User: The target is a CHC2 zinc finger domain-containing protein from an uncultured Schaedlerella species, or possibly one domain of it. The binder is a 72-residue minibinder.

Target sequence: MFIPPFSIADVADLLAIQRLQNDSSGSFPVVCPFCGDRRGKMNFCVWKDGEIKNTYHCYDCGAQGNMLQLYAELNGLSGEKRYKNAYWKIMRRLETVQKNALPISM

Starting binder: QSIAELEYLFRELKKNKDKSKKIFEKLLEIIKKGENLDEIEEVADESFSDNLDEEVIYQLLGLEMAVIKAKQ

Co-folded model of the target and the binder:
Amino acid sequence: MFIPPFSIADVADLLAIQRLQNDSSGSFPVVCPFCGDRRGKMNFCVWKDGEIKNTYHCYDCGAQGNMLQLYAELNGLSGEKRYKNAYWKIMRRLETVQKNALPISM
Amino acid sequence: QSIAELEYLFRELKKNKDKSKKIFEKLLEIIKKGENLDEIEEVADESFSDNLDEEVIYQLLGLEMAVIKAKQ
Repeated sequence: MFIPPFSIADVADLLAIQRLQNDSSGSFPVVCPFCGDRRGKMNFCVWKDGEIKNTYHCYDCGAQGNMLQLYAELNGLSGEKRYKNAYWKIMRRLETVQKNALPISM
Repeated sequence: QSIAELEYLFRELKKNKDKSKKIFEKLLEIIKKGENLDEIEEVADESFSDNLDEEVIYQLLGLEMAVIKAKQ
């Protein structure tokens, strides 16, 4: 099975999404980029119960999805190939930001 | 591998959840042989659609990455 060489935490950093606290159990709350909630209702989950997730879910506005969907929604990508395009744009931006070696696989 | 066989394998990958892992591994083996790489890449790219399961999206991306590696 293909495992993307980045996580939703990497995508959050690319998109400058503000974390409300550090990751302590494979997830962390953020300022919701969709509704602006600052009470910790938007949760980014990298990992849960021994499984890689890379999902988001806001319990204030209901926005939810995977990290490719997160990128696509916030950058206005649409169409049948939007998730493919999101993947490659994330890859290119992470390579550009990389000063040494960024984590490629989880 | 004919283009018709490749198109059949990609259709089954997208719709047959019980066999998707075996089909993915078979496509990886074909890619590692280094044959039909341009055809495989084209069919993989044409397989993206709005209604794919997340697992299928990652499988298609993995196959495209494997083609890139095989062309090196």

What is the site like?

Expert: It combines the target's F2 and P4, in a loop near the start of the chain, with N66 on a strand and the helical M67 and L68. Beside them, a loop from G79 to K81 leads into a helix carrying R82, Y83, K84, Y87, W88 and M91. The binder meets this mix of aromatic and charged groups with helix 4, part of helix 3 and the loop between them. All structures and outcomes here come from computation, and none reflects a measured affinity.

User: Each trial makes a swap in the running best, initially the starting binder. What does L61R do?

Expert: Predicted binding is much weaker. The binder's L61, on helix 4, nestles against the target's F2, K84 and Y87, whereas the arginine version cannot be placed on the target with confidence. A long, positive side chain probably fits poorly among aromatic rings and next to a lysine.

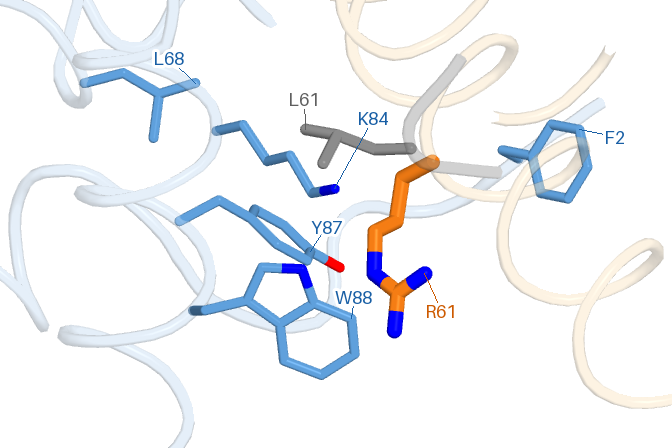
The L61R swap, with the old side chain in gray, the new one in orange, and target residues including F2, K84 and Y87 in blue. Only one of the repeated predictions is pictured each time, with dashes for its possible hydrogen bonds; only those that persist from model to model count as bonds in the text.

User: What about E55Y?

Expert: Predicted binding is about the same. The glutamate on helix 4 rests against the target's M1, and tyrosine does likewise. Trading a charge for a ring seems to add little at this chain end, so E55 stays.

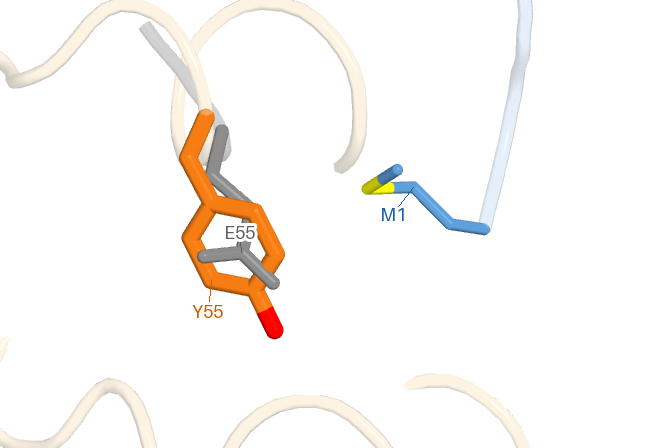
E55Y beside the target's M1.

User: How does F48N fare?

Expert: It weakens predicted binding. F48, in the binder's loop between helices 3 and 4, lies against the target's K84, and with asparagine the modelled arrangement becomes uncertain. A phenyl ring can cover the hydrocarbon stem of a lysine, which a small polar amide is probably unable to do as well.

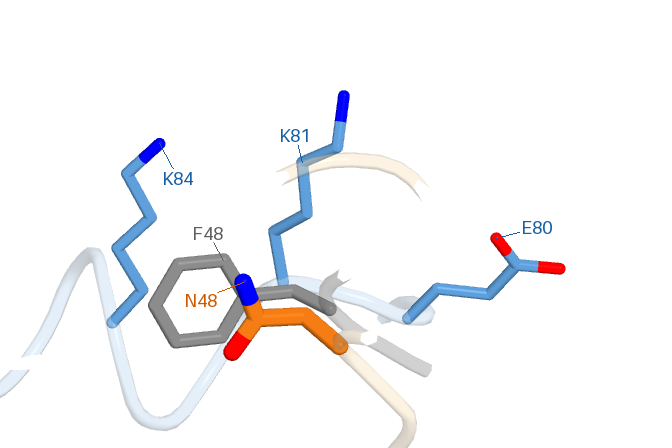
F48N with the target's E80, K81 and K84.

User: And E55A?

Expert: There is no real change in predicted binding. Alanine loses the glutamate's contact with the target's M1 and finds no consistent replacement, which suggests that this contact is dispensable. The swap is not kept.

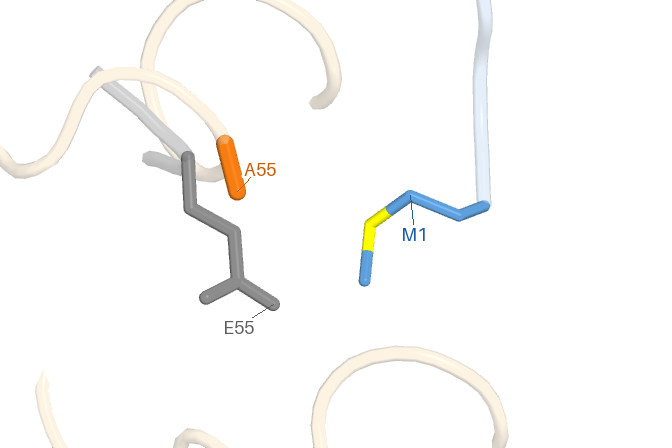
E55A near the target's M1.

User: What happens with G62V?

Expert: Predicted binding comes out weaker. The binder's G62, on helix 4, only grazes the target's F2, and the valine version has no dependable placement. Glycine may leave room for that ring which a branched side chain would take up.

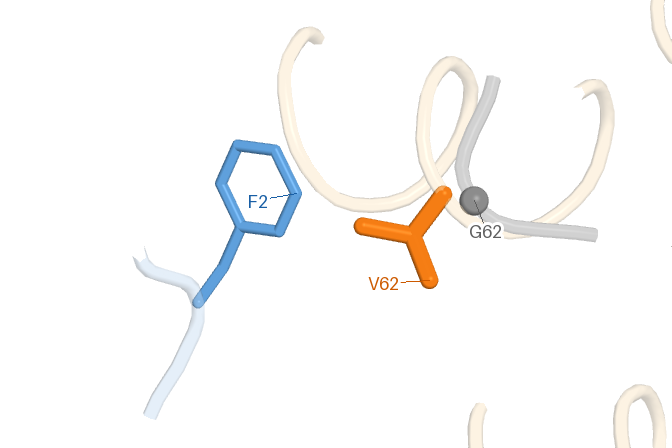
G62V next to the target's F2.

User: What does E55L give?

Expert: Weaker predicted binding. The glutamate touches the target's M1, but with leucine the prediction settles on no clear complex. Since both the larger tyrosine and the smaller alanine are tolerated here, the contacts do not explain this result.

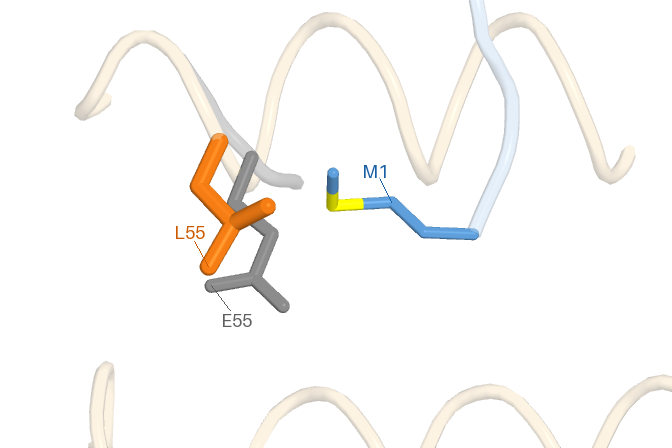
E55L alongside the target's M1.

User: How about Y58L?

Expert: Predicted binding holds roughly level. On helix 4, the tyrosine leans on the target's P4 and L68. Leucine keeps P4 but lets go of L68, while the binder's D45 gains close contact with the target's K84. A smaller hydrophobic group appears adequate, but without an advantage Y58 remains.

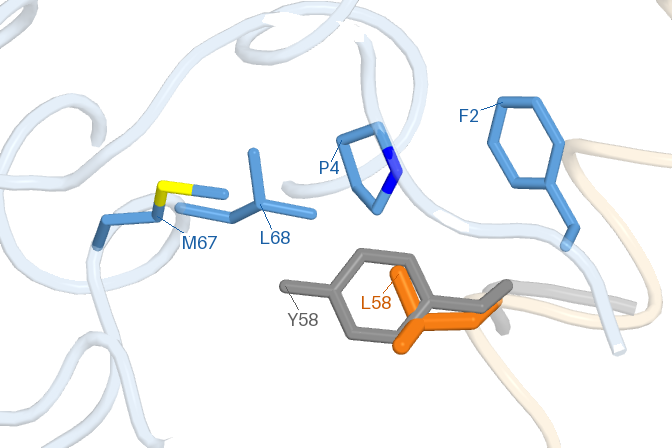
Y58L among the target's F2, P4, M67 and L68.

User: What is the effect of M65L?

Expert: It leaves predicted binding essentially unchanged. Methionine and leucine at this helix 4 position both sit against the target's F2 and W88. Those rings seem to accept either hydrophobic shape, and the running best keeps M65.

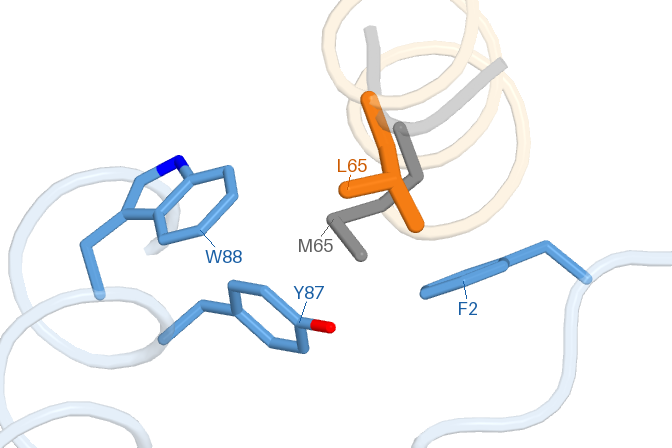
M65L with the target's F2, Y87 and W88.

User: And I57V?

Expert: Predicted binding is much as before. The binder's I57, also on helix 4, contacts the target's Y83, and valine preserves that contact with one carbon fewer. The tip of the isoleucine therefore seems unnecessary, though the swap is not adopted.

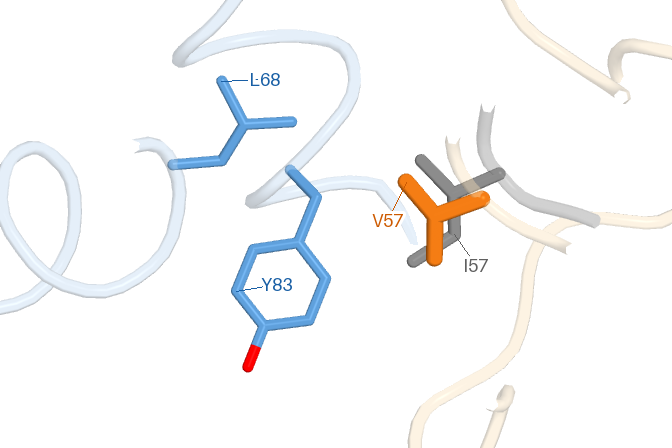
I57V near the target's L68 and Y83.

User: What about I57A?

Expert: This makes predicted binding weaker. Where isoleucine reaches the target's Y83, alanine gives a complex too uncertain to read contacts from. Given that valine is tolerated, a lone methyl group may be too little to fill the space.

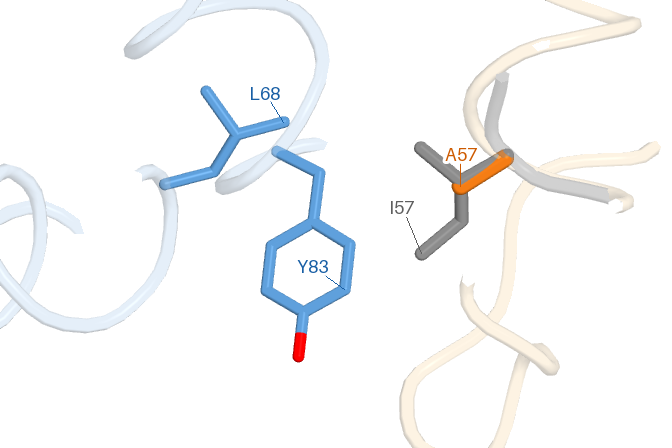
I57A facing the target's L68 and Y83.

User: How does I57T do?

Expert: Predicted binding is much stronger, and this becomes the running best. Threonine only brushes the target's Y83 and L68, a lighter touch on Y83 than isoleucine makes. The gains appear in the binder's loop, where D50 forms a hydrogen bond between its backbone and that of the target's E80, and settles against R82 and Y83.

Threonine has nearly the shape of valine, with a hydroxyl replacing a methyl. One inference is that it keeps the bulk alanine lacks, while its polarity helps the nearby loop sit closer to the target.

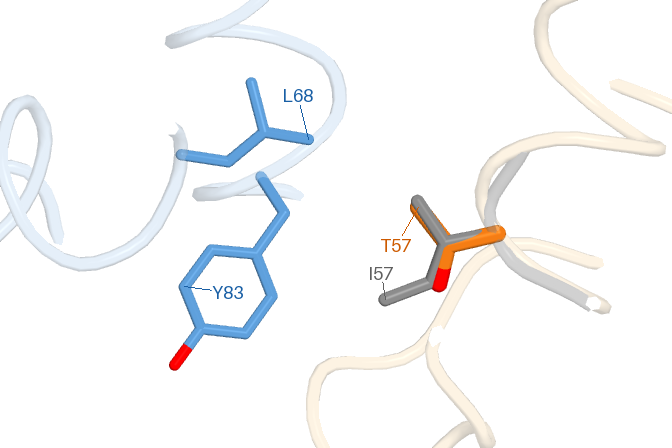
I57T with the target's L68 and Y83.

User: With T57 in place, what does N51K do?

Expert: It strengthens predicted binding, so the running best now carries I57T/N51K. Neither asparagine nor lysine at this loop position makes lasting contact with the target, so the contacts offer no explanation. An indirect effect on the loop, which also holds the binder's D50, is possible.

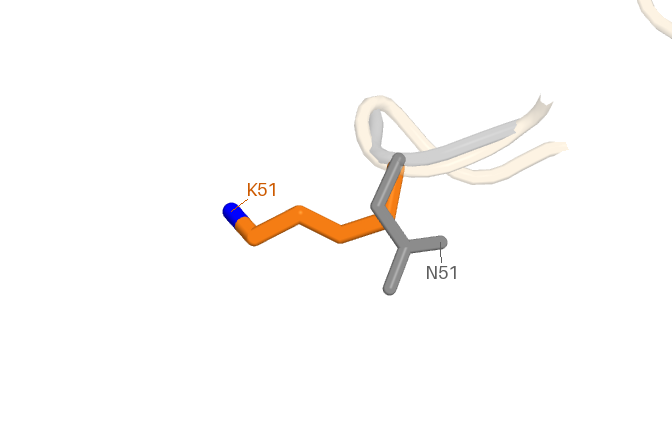
N51K, with no target residue close enough to be drawn.

User: What happens with D50E?

Expert: Predicted binding becomes far weaker. In the running best, the binder's D50 has its backbone hydrogen bond to the target's E80, lies against E80, R82 and Y83, and forms a salt bridge with R82. Glutamate retains only the interactions with R82.

The effects spread along helix 4. The binder's E54 and E64 lose hydrogen bonds to the target's N66 and W88, respectively, and its M65 parts from Y87, although E64 gains a salt bridge with K84. With the charge unchanged, the extra carbon probably pushes the loop out of its close fit and shifts the binder. D50 stays.

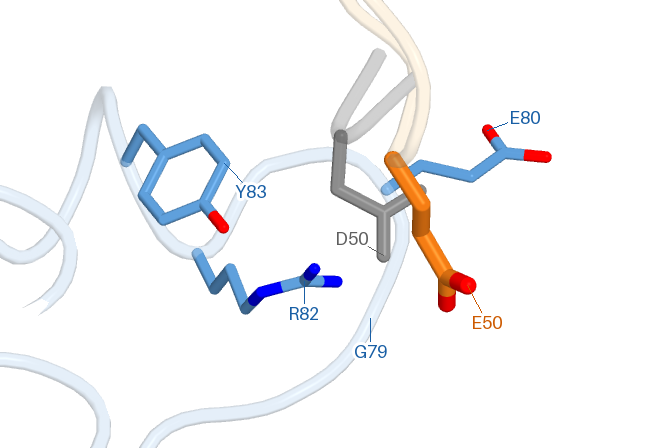
D50E with the target's G79, E80, R82 and Y83.

User: And G62E?

Expert: The result is weaker predicted binding. Glutamate presses against the target's F2, which glycine hardly reaches. The binder's Y58 also picks up F2, but its L61 and M65 both lose it. The new side chain seems to draw or push the ring away from better hydrophobic partners, and it is not kept.

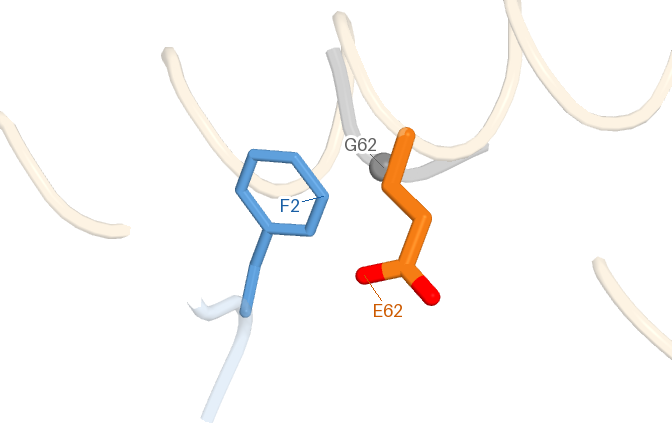
G62E against the target's F2.

User: How about E46L?

Expert: Predicted binding shows no clear shift. At this helix 3 position, neither glutamate nor leucine engages the target consistently. The added hydrophobic surface apparently has nothing to cover, and E46 remains.

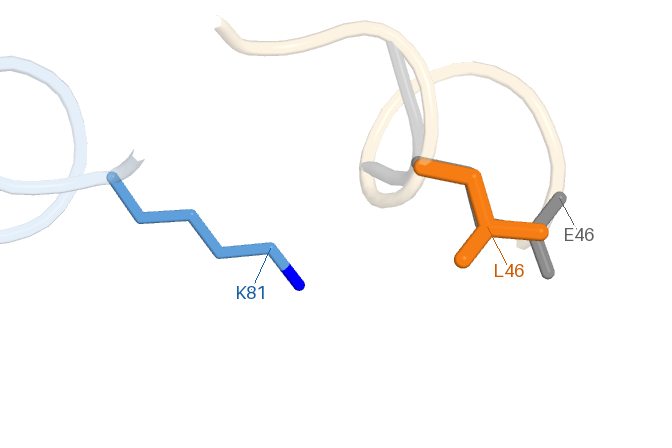
E46L in the vicinity of the target's K81.

User: What does L61T do?

Expert: Predicted binding is weaker by a wide margin. Leucine spans the target's F2, K84 and Y87, while the threonine version yields no trustworthy arrangement. Together with the arginine result, this suggests that the pocket needs hydrophobic bulk of about leucine's size, so L61 is retained.

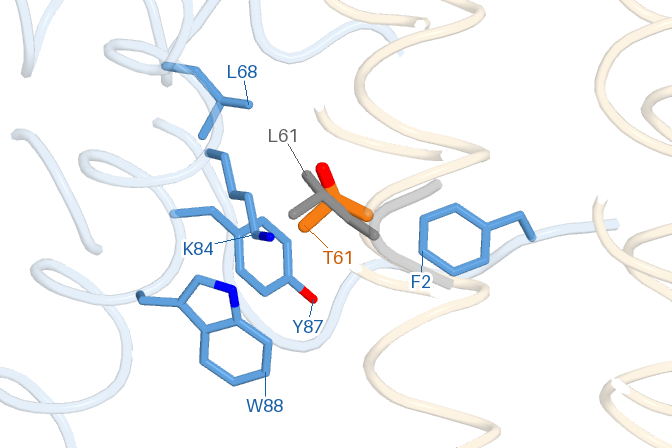
L61T among the target's F2, K84, Y87 and W88.

User: And G62S?

Expert: It gives weaker predicted binding. Serine makes fuller contact with the target's F2 than glycine does, and the binder's Y58 gains that ring as its L61 loses it. Valine, glutamate and serine all fare worse despite their different chemistry, which points to a shortage of room. G62 stays.

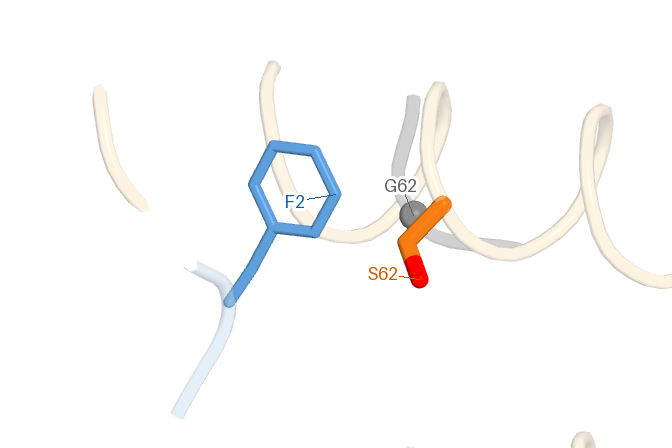
G62S beside the target's F2.

User: Which design is best overall, and what does this target want from a binder?

Expert: The best is I57T/N51K, whose predicted binding is much stronger than that of the starting binder and whose interface is modelled with confidence.

Final binder: QSIAELEYLFRELKKNKDKSKKIFEKLLEIIKKGENLDEIEEVADESFSDKLDEEVTYQLLGLEMAVIKAKQ

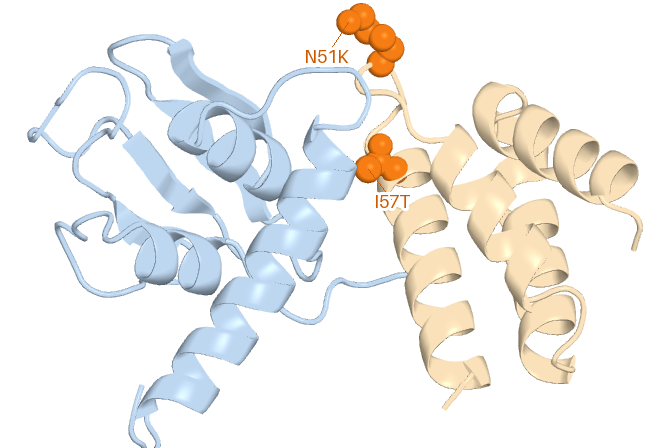
The whole final complex, with the target in pale blue, the binder in pale orange and the changed side chains, K51 and T57, as orange spheres.

The predictions favor a hydrophobic face on helix 4. The binder's L61 is central, meeting the target's F2, K84 and Y87, with glycine at 62 apparently leaving room for F2. Its Y58 covers the target's P4 and L68, and its M65 meets F2, Y87, W88 and M91. Leucine is tolerated at 58 or 65 in the starting design. The binder's I68 adds contact with W88, but is not varied.

Around that face, the predictions favor phenylalanine over asparagine at 48, against the target's K84, and a short acidic residue at 50, paired with R82 and close to the E80 backbone. Threonine does best of the residues tried at 57, and lysine helps at 51 for reasons that remain unclear. The binder's D45 pairs with the target's K84, while its E54 and E64 hydrogen-bond to N66 and W88, though no swap tests these residues.

The predictions argue against charged or small polar residues at 61, added side chains at 62, a longer acid at 50, alanine at 57 and leucine at 55. The other swaps tried at 55, like leucine at 46, bring no predicted gain.